Engineer: The target is the twitching motility protein PilT from Cupriavidus: MKVLLDTHIALWAALDSPQLPAAARQVIADPANEIFVSVVSLWEIGIKSAIGKLAMTATQASAIFDLCGYGSLDLSKQHPRTLDGLTLNADHKDPFDRMLVAQALSEGMTLLTSDAKMAGYHPVTRGV

The starting antibody Fv, numbered sequentially along each chain, is: VH: QVQLQESGPGLVKPSETLSLTCTVSGFSNKRDFWHWVRQAPGKGLEWLGVIPHNGNTRYNTPFTSRLTISVDTSKNQFSLKLSSVTAADTAVYYCARGPLTAFNHWGQGTLVTVSS VL: EIVLTQSPDFQSVTPKEKVTITCRASQSVGIFLHWYQQKPDQSPKLLIKHASQRLSGIPSRFSGSGSGTDFTLTINSLEAEDAATYYCQQGLVLPLTFGQGTKLEIK

Predicted starting complex, target first:
Amino acid sequence: MKVLLDTHIALWAALDSPQLPAAARQVIADPANEIFVSVVSLWEIGIKSAIGKLAMTATQASAIFDLCGYGSLDLSKQHPRTLDGLTLNADHKDPFDRMLVAQALSEGMTLLTSDAKMAGYHPVTRGV
Amino acid sequence: QVQLQESGPGLVKPSETLSLTCTVSGFSNKRDFWHWVRQAPGKGLEWLGVIPHNGNTRYNTPFTSRLTISVDTSKNQFSLKLSSVTAADTAVYYCARGPLTAFNHWGQGTLVTVSS
Amino acid sequence: EIVLTQSPDFQSVTPKEKVTITCRASQSVGIFLHWYQQKPDQSPKLLIKHASQRLSGIPSRFSGSGSGTDFTLTINSLEAEDAATYYCQQGLVLPLTFGQGTKLEIK
């Protein structure tokens, strides 16, 4: 299946972090799955790096994701159009997470997330 | 249990190409990363580059023009070629395996001397 | 490129003593710092991953701590077999880099 990683899962997987849940590790390691990382996640990484909340820049993260063989998912105008039709809980204010859900739906992907709030809200999400 | 063994000539003339092979035995994770690391006599460790299972290599900056890392899946081997060598390239060369950012398993190392 | 500076370069120690080796990174590497042991004429051996995660088969006298830029390897009761050179290595960004090494000898 085609799997889109949320930003934290992508970083944890690429860096072999102990924070990566075992269930997520199994999904990512399965050769039957195609693993993708969105440019939306690179944008989020760049913002967090610039404000000191993340030690890795978007450029450094992009290089690491490429070596892991993760496919790149670009942002198209279809993705924000898909967002207009989504009914997401009003307490989900993170614009990066909302766009990742819209992208997963638009591209026929499963969004893998460690966020329990996201995992319960849309059929395209899979909580880990 | 993964085992790594380096092989190749122990003596290389200046300006020639250093060529080494790492033979891999035991279980191989298709998502593993394969590294070359070297150590000049009496000196520290220097990372040379990496090849993932998808074949997209990355090299340490000083080596980008001289280094080629490749894989031969039919022989369960990966290799290093370093062109235009000088005495500064004299070192013990290690192949190593692990995740992208760490070296869980190491070969025994092979000394390569660059001398006339 | 992230430069790792170890301290001390060399230390002569008595068995059973506590040994502390430090590693300082030129910029934050989070928890992505690893420690290796290299005995004379041997390959390096991974001891500790991600600052503090001891690998299976590594004696409990070895421990690691730190995050960001400052890291410590501790050997709580030194054994004679621990005479080796110890290296830190950052695993956050490419190129992967090592500290210059710390050589421990037994008095």
């Amino acid at each position: 299946m085609k799997v889109l990683l949320d930003t934290h899962i992508a970083l944890w997987a690429a860096l072999d972090s102990p924070q990566l849940p075992a269930a997520a590790r199994q999904v990512i390691a399965d050769p039957a799955n195609e693993i993708f990382v969105s440019v939306v996640s690179l944008w989020e990484i760049g913002i967090k790096s610039a404000i000191g909340k993340l030690a890795m820049t978007a450029t450094q993260a992009s290089a690491i994701f490429d070596l892991c063989g993760y496919g790149s998912l670009d942002l198209s105008k279809q993705h924000p159009r898909t967002l207009d039709g989504l009914t997401l809980n009003a307490d989900h204010k993170d614009p990066f997470d909302r766009m990742l859900v819209a992208q997963a739906l638009s591209e026929g992907m499963t969004l893998l997330t460690s966020d329990a709030k996201m995992a319960g809200y849309h059929p395209v999400t899979r909580g880990v | 249990q993964v085992q790594l063994q380096e092989s190749g000539p122990g003596l290389v003339k200046p300006s020639e190409t250093l060529s080494l092979t790492c033979t891999v035995s035991g279980f191989s994770n298709k998502r593993d990363f394969w590294h070359w690391v070297r150590q000049a006599p009496g000196k520290g460790l220097e990372w040379l580059g990496v090849i993932p299972h998808n074949g997209n290599t990355r090299y340490n900056t000083p080596f980008t023009s001289r280094l080629t890392i490749s894989v031969d899946t039919s022989k369960n081997q990966f290799s290093l070629k370093l062109s235009s060598v000088t005495a500064a390239d004299t070192a013990v060369y290690y192949c190593a395996r692990g995740p992208l950012t760490a070296f869980n398993h190491w070969g025994q190392g092979t000394l390569v001397t660059v001398s006339s | 490129e992230i430069v790792l500076t170890q301290s001390p370069d060399f230390q002569s120690v008595t068995p059973k003593e506590k040994v502390t080796i430090t590693c300082r990174a030129s910029q934050s590497v989070g928890i992505f710092l690893h420690w290796y042991q290299q005995k004379p004429d041997q390959s390096p051996k991974l001891l500790i991953k991600h600052a503090s995660q001891r690998l299976s088969g590594i004696p409990s006298r070895f421990s690691g701590s730190g995050s960001g830029t400052d890291f410590t390897l501790t050997i709580n009761s030194l054994e004679a077999e621990d005479a080796a050179t110890y290296y830190c290595q950052q695993g956050l960004v490419l190129p992967l880099t090592f500290g210059q090494g710390t050589k421990l000898e037994i008095k």

Analyst: All structures and binding effects here are model predictions, not experimental findings.

Engineer: True or false: isoleucine in place of light-chain His50 would favor binding.

Analyst: False; predicted binding is far worse, so the starting design remains the incumbent. In CDR-L2, the histidine hydrogen-bonds to the backbone of target Asp16 and rests against target Pro18. Isoleucine's side chain cannot make that bond, a plausible cause, though the variant's placement is too uncertain to describe its contacts.

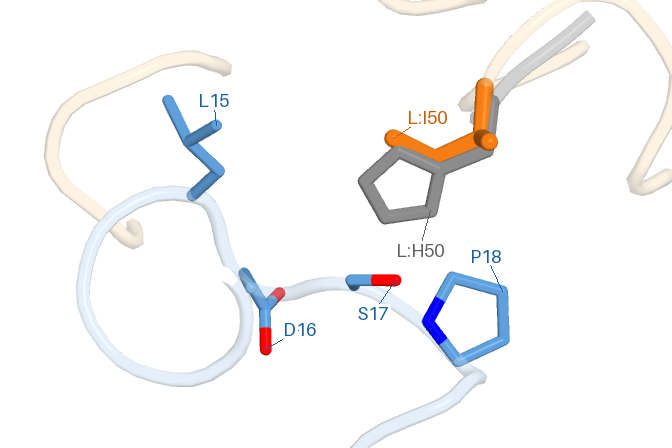
Isoleucine (orange) in place of light-chain His50 (gray), with target Leu15, Asp16, Ser17 and Pro18 (blue). In every panel, a dashed line is a polar contact in that particular model; the text goes by what most predictions agree on, which may be fewer bonds.

Engineer: Any binding benefit from tyrosine in place of light-chain Phe32?

Analyst: Yes, a predicted benefit, making this the incumbent. The CDR-L1 ring still lies against target Leu15 and Ser17, and its new hydroxyl probably helps by hydrogen-bonding to that serine. The gain comes despite heavy-chain Arg58 losing its salt bridge to target Asp66.

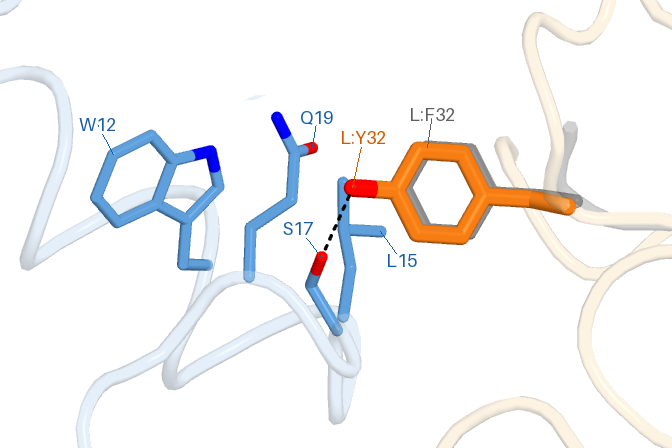
Tyrosine in place of light-chain Phe32, with target Trp12, Leu15, Ser17 and Gln19.

Engineer: Label this trial as gain, loss or neutral: asparagine in place of heavy-chain Pro52 and methionine in place of heavy-chain Thr101.

Analyst: A predicted gain, and both carry forward. In CDR-H2, proline's packing against target Leu67 gives way to a hydrogen bond with that residue's backbone. In CDR-H3, threonine only grazes target Leu15, whereas the longer, nonpolar methionine nestles against target Leu15 and Ile64. Either substitution could be responsible.

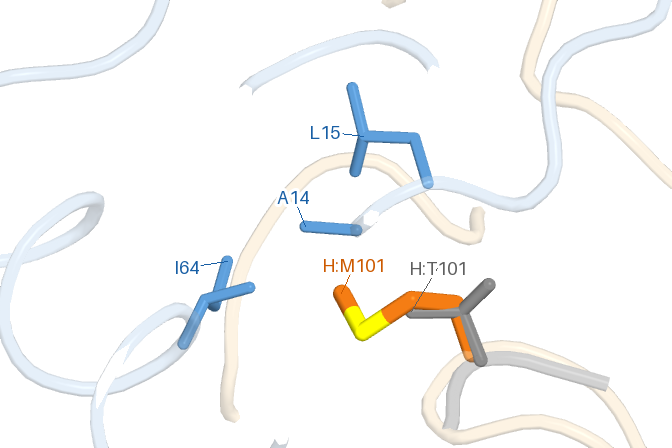
Methionine in place of heavy-chain Thr101, with target Ala14, Leu15 and Ile64.

Engineer: Take tyrosine in place of heavy-chain Arg58 and light-chain Val93, and isoleucine in place of light-chain Ser28 and Tyr32. Does that bind less or more avidly?

Analyst: Far less avidly, as modelled; the incumbent stays. Light-chain Ile32 loses the bond to target Ser17 and most of the ring's packing, a likely but unisolated cause. Light-chain Tyr93 adds packing and a backbone hydrogen bond at target Ala55, which light-chain position 28 only skims either way. Heavy-chain Tyr58 keeps target Leu67 but loses target Ala63.

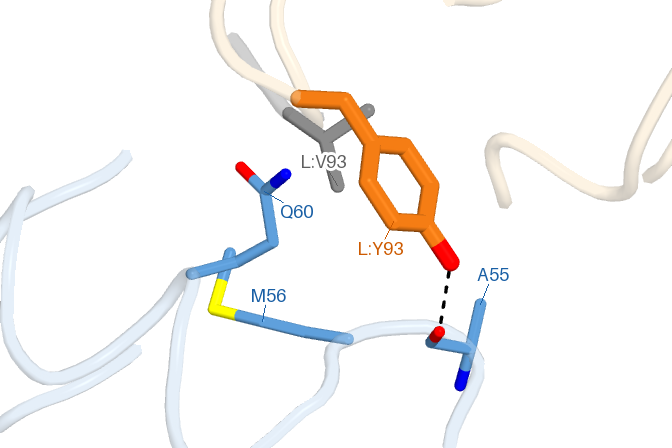
Tyrosine in place of light-chain Val93, with target Ala55, Met56 and Gln60.

Engineer: Suppose we have tyrosine in place of heavy-chain Arg58 and Met101, alanine in place of light-chain Tyr32, and isoleucine in place of light-chain Leu94. Is it a poorer binder?

Analyst: Yes, a far poorer one by prediction, so none is kept. Light-chain Ala32 makes no lasting contact. Heavy-chain Tyr101 trades target Ile64 for packing and a hydrogen bond at target Asp16, and heavy-chain Tyr58 loses target Leu67. Light-chain Ile94 gains target Ile64 and a backbone hydrogen bond to target Gln60. Both trials removing the light-chain Tyr32 ring fare badly, suggesting it matters, though they also share heavy-chain Tyr58.

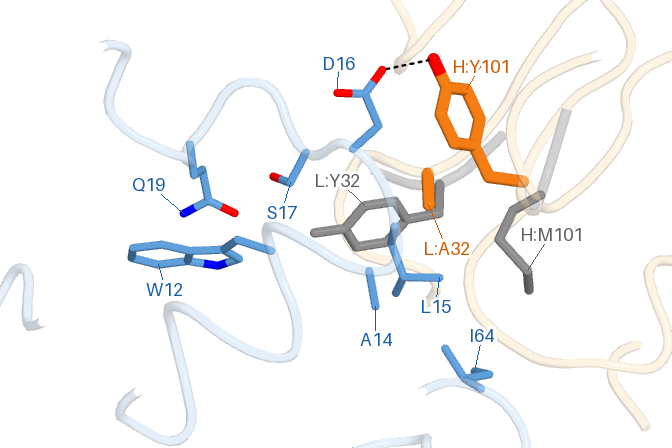
Tyrosine in place of heavy-chain Met101 and alanine in place of light-chain Tyr32, with target Leu15, Asp16, Ser17 and Ile64.

Engineer: Does aspartate in place of heavy-chain Asn52 cost affinity?

Analyst: Yes, predicted affinity is lost, and asparagine stays. The hydrogen bond to the backbone of target Leu67 disappears, leaving faint contact. The side chains are similar in size, so the likely problem is that charged aspartate cannot donate a hydrogen bond to a backbone carbonyl.

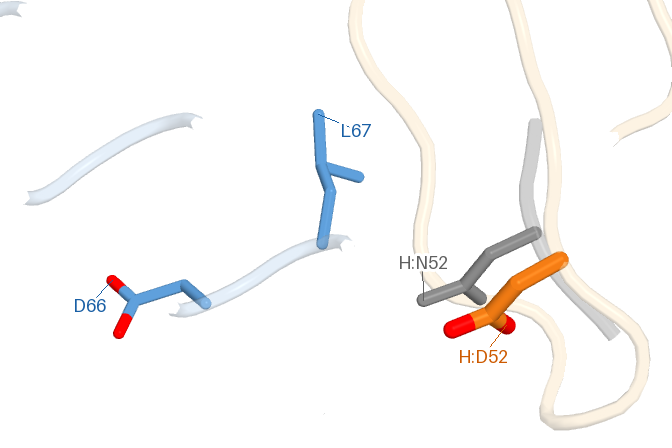
Aspartate in place of heavy-chain Asn52, with target Asp66 and Leu67.

Engineer: True or false: binding is favored by leucine in place of heavy-chain Arg31 and light-chain Val93, tyrosine in place of heavy-chain Arg58, and arginine in place of heavy-chain Pro99.

Analyst: False; computed binding is about the same, and the incumbent stands. Heavy-chain Arg99 forms a salt bridge with target Asp16 but sits near the like charge of target Arg25. Heavy-chain Leu31 loses a bond to the backbone of target Ile28, while heavy-chain Lys30 gains bonds to the backbone at target Asp30 and Asn33. Heavy-chain Tyr58 loses target Ala63, and light-chain Leu93 keeps valine's partners. These effects may cancel.

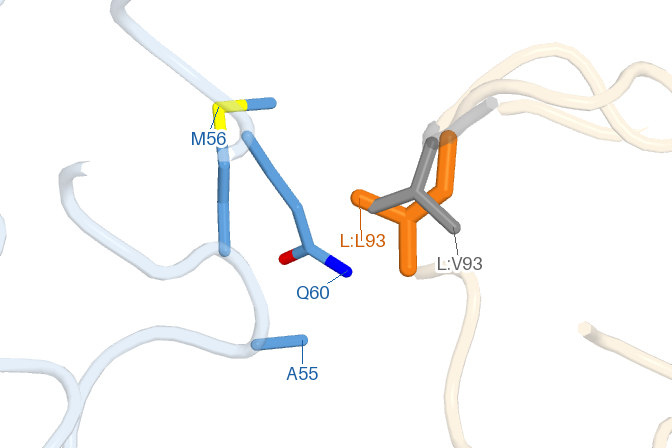
Leucine in place of light-chain Val93, with target Ala55, Met56 and Gln60.

Engineer: Any benefit from histidine in place of heavy-chain Lys30?

Analyst: No predicted benefit, no harm; lysine stays. In the incumbent, this CDR-H1 residue has no persistent contact, and histidine merely brushes target Pro31, suggesting a peripheral position.

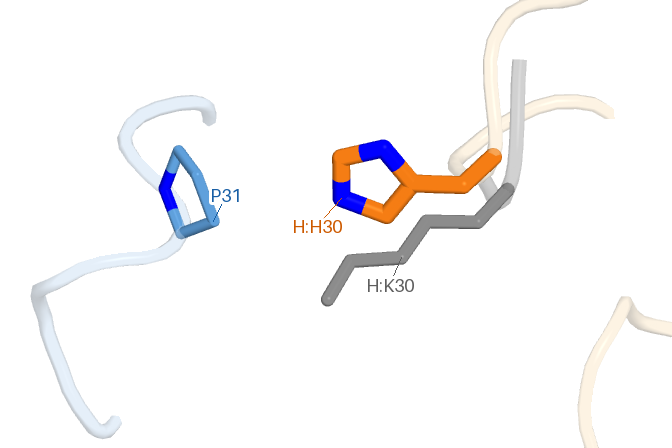
Histidine in place of heavy-chain Lys30, with target Pro31.

Engineer: Gain, loss or neutral: lysine in place of heavy-chain Arg58?

Analyst: Neutral by prediction, so it is not adopted. In CDR-H2, arginine leans on target Ala63 and Leu67, while lysine scarcely reaches the latter. That packing appears dispensable.

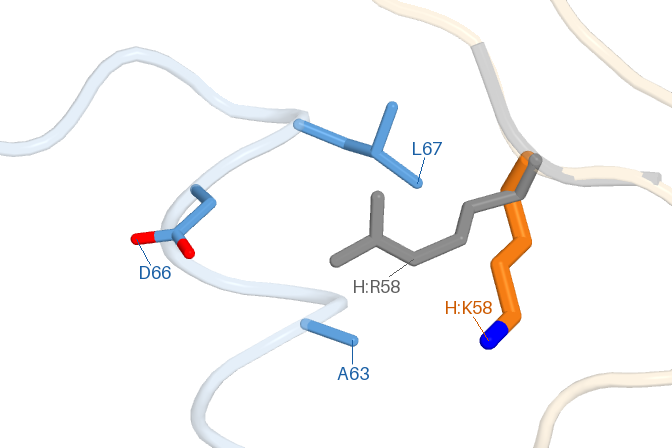
Lysine in place of heavy-chain Arg58, with target Ala63, Asp66 and Leu67.

Engineer: With valine in place of light-chain Gly91, does the antibody bind less or more avidly?

Analyst: Less avidly, as computed; glycine stays. Both residues only graze target Leu15 from CDR-L3. Elsewhere, heavy-chain Leu100 leaves hydrophobic target Ile64 and Leu67 for target Asp16, which heavy-chain Pro99 releases. The extra bulk may displace CDR-H3, outweighing new bonds to the target backbone from heavy-chain Asn56 and light-chain His50.

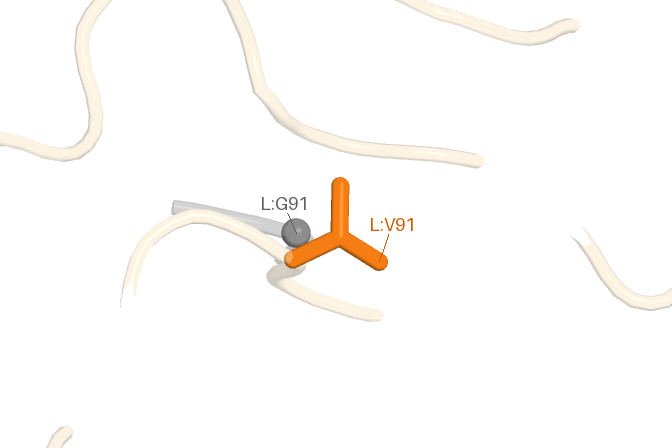
Valine in place of light-chain Gly91, with no target residue near enough to draw.

Engineer: Suppose histidine is in place of heavy-chain Lys30 and valine in place of heavy-chain Asn56. Is the binder poorer?

Analyst: No, it is expected to be about as good, and the incumbent remains. Heavy-chain position 30 stays unengaged. Valine settles against target Leu67, which asparagine hardly meets, and light-chain Leu94 picks up target Ile64. The added contacts don't explain the flat result.

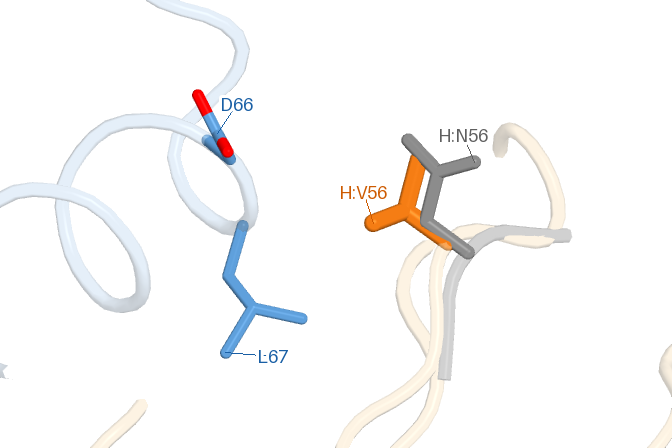
Valine in place of heavy-chain Asn56, with target Asp66 and Leu67.

Engineer: Is affinity lost with histidine in place of heavy-chain Phe33, tyrosine in place of heavy-chain Arg58 and Ala102, and leucine in place of light-chain Val93?

Analyst: No, predicted affinity rises, and this becomes the incumbent. Heavy-chain His33 exchanges packing against target Leu67 and Cys68 for a hydrogen bond to that leucine's backbone. Heavy-chain Tyr102 reaches where alanine does not, touching and hydrogen-bonding to target Asp16, although that aspartate loses its salt bridge with light-chain Lys49. Heavy-chain Asn56 also gains a bond to the backbone of target Asp66.

Heavy-chain Tyr58 retains target Ala63 and Leu67, and light-chain Leu93 retains target Met56 and Gln60. Both appear in an earlier neutral trial, which hints at heavy-chain His33 or Tyr102 as the source of the gain, but neither is isolated.

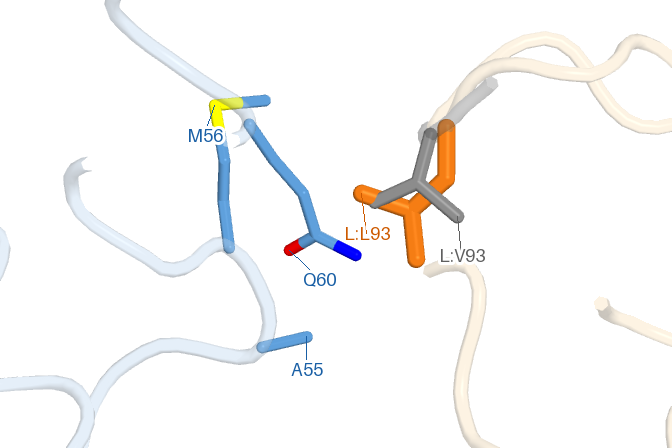
Leucine in place of light-chain Val93, with target Ala55, Met56 and Gln60.

Engineer: True or false: binding is favored by heavy-chain valine in place of His33, arginine in place of Pro99, leucine in place of Phe103 and alanine in place of Asn104.

Analyst: False; modelled binding hardly changes, so the incumbent holds. Heavy-chain Val33 loses the bond to target Leu67. Possibly compensating, heavy-chain Arg99 presses against target Asp16 and bonds to the backbone of target Ala13, while heavy-chain Asn52 bonds to that of target Asp66. Heavy-chain positions 103 and 104 lack stable contacts before and after.

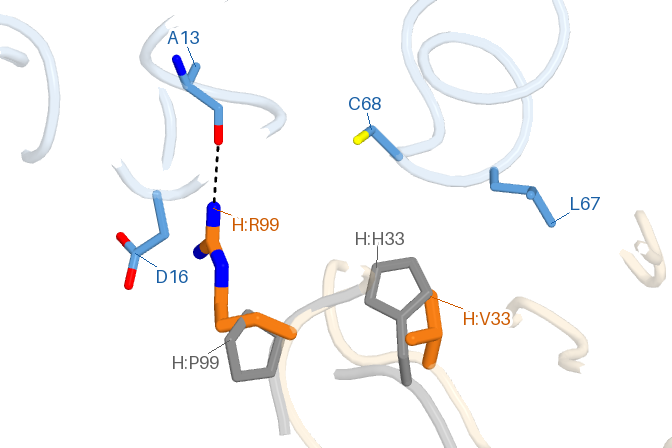
Arginine in place of heavy-chain Pro99 and valine in place of heavy-chain His33, with target Ala13, Asp16, Leu67 and Cys68.

Engineer: Any benefit from leucine in place of heavy-chain Lys30 and methionine in place of heavy-chain Tyr58?

Analyst: Neither benefit nor harm is predicted, and neither is kept. Leucine, like lysine, finds no steady partner. Methionine keeps target Leu67 but drops target Ala63, again suggesting a tolerant position.

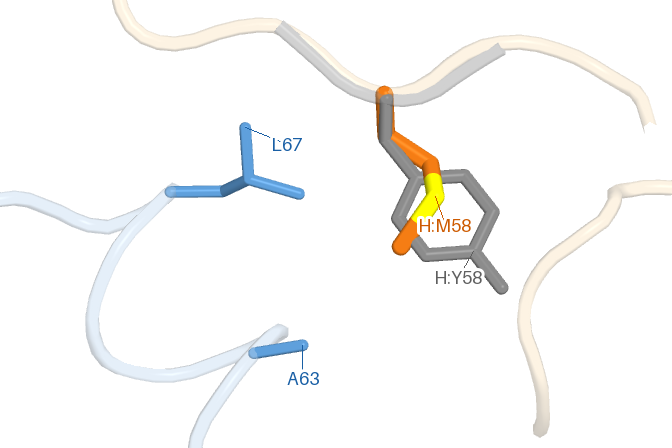
Methionine in place of heavy-chain Tyr58, with target Ala63 and Leu67.

Engineer: Gain, loss or neutral: glutamine in place of heavy-chain Asn52, with light-chain proline in place of Ser28, methionine in place of Leu92 and aspartate in place of Leu94?

Analyst: A large predicted loss; the incumbent stays. Light-chain Asp94 gives up packing against target Ile64, and a charge beside that hydrophobic surface may be costly. Light-chain Met92 shifts from target Leu15 to Ala55 and Met56, and heavy-chain Gln52 bonds to the backbone of target Cys68 instead of Leu67. Light-chain position 28 still only skims target Ala55. No single substitution can be blamed.

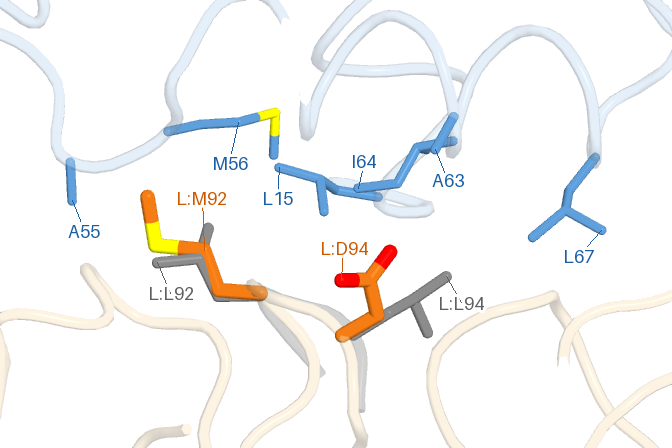
Methionine in place of light-chain Leu92 and aspartate in place of light-chain Leu94, with target Leu15, Ala55, Met56, Ala63 and Ile64.

Engineer: Which design is best overall?

Analyst: The one with heavy-chain His33, Asn52, Tyr58, Met101 and Tyr102, plus light-chain Tyr32 and Leu93. Its interface is confidently modelled, and it is predicted to bind far better than the start: VH: QVQLQESGPGLVKPSETLSLTCTVSGFSNKRDHWHWVRQAPGKGLEWLGVINHNGNTYYNTPFTSRLTISVDTSKNQFSLKLSSVTAADTAVYYCARGPLMYFNHWGQGTLVTVSS VL: EIVLTQSPDFQSVTPKEKVTITCRASQSVGIYLHWYQQKPDQSPKLLIKHASQRLSGIPSRFSGSGSGTDFTLTINSLEAEDAATYYCQQGLLLPLTFGQGTKLEIK

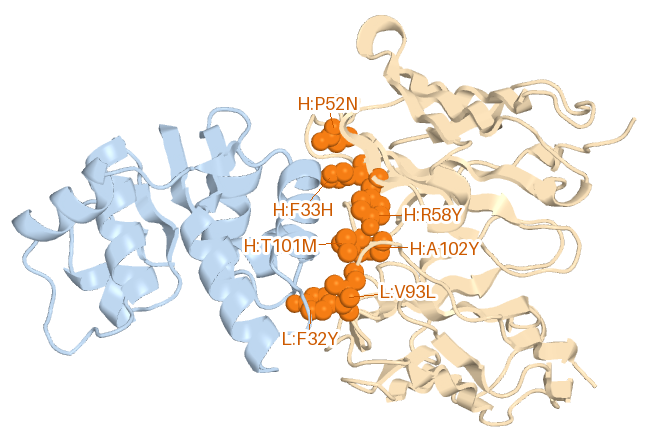
The final complex, with the target pale blue, the binder pale orange and side chains differing from the start as orange spheres.

Engineer: What does this target want from a binder?

Analyst: The predictions favor hydrophobic packing edged with hydrogen bonds. Along target Leu15 to Pro18, that means rings able to hydrogen-bond: light-chain Tyr32 and His50, and possibly heavy-chain Tyr102. The backbone of target Leu67 suits a neutral donor, heavy-chain Asn52, with heavy-chain His33 less clearly needed. Nonpolar heavy-chain Val50, Leu100 and Met101 and light-chain leucines 92 to 94 cover target Leu15, Met56, Ile64 and Leu67. Heavy-chain positions 30 and 58 tolerate change.

The predictions disfavor isoleucine at light-chain 50, valine's bulk at light-chain 91 and aspartate at heavy-chain 52. Combined trials also caution, less certainly, against removing the ring at light-chain 32 or placing a negative charge at light-chain 94.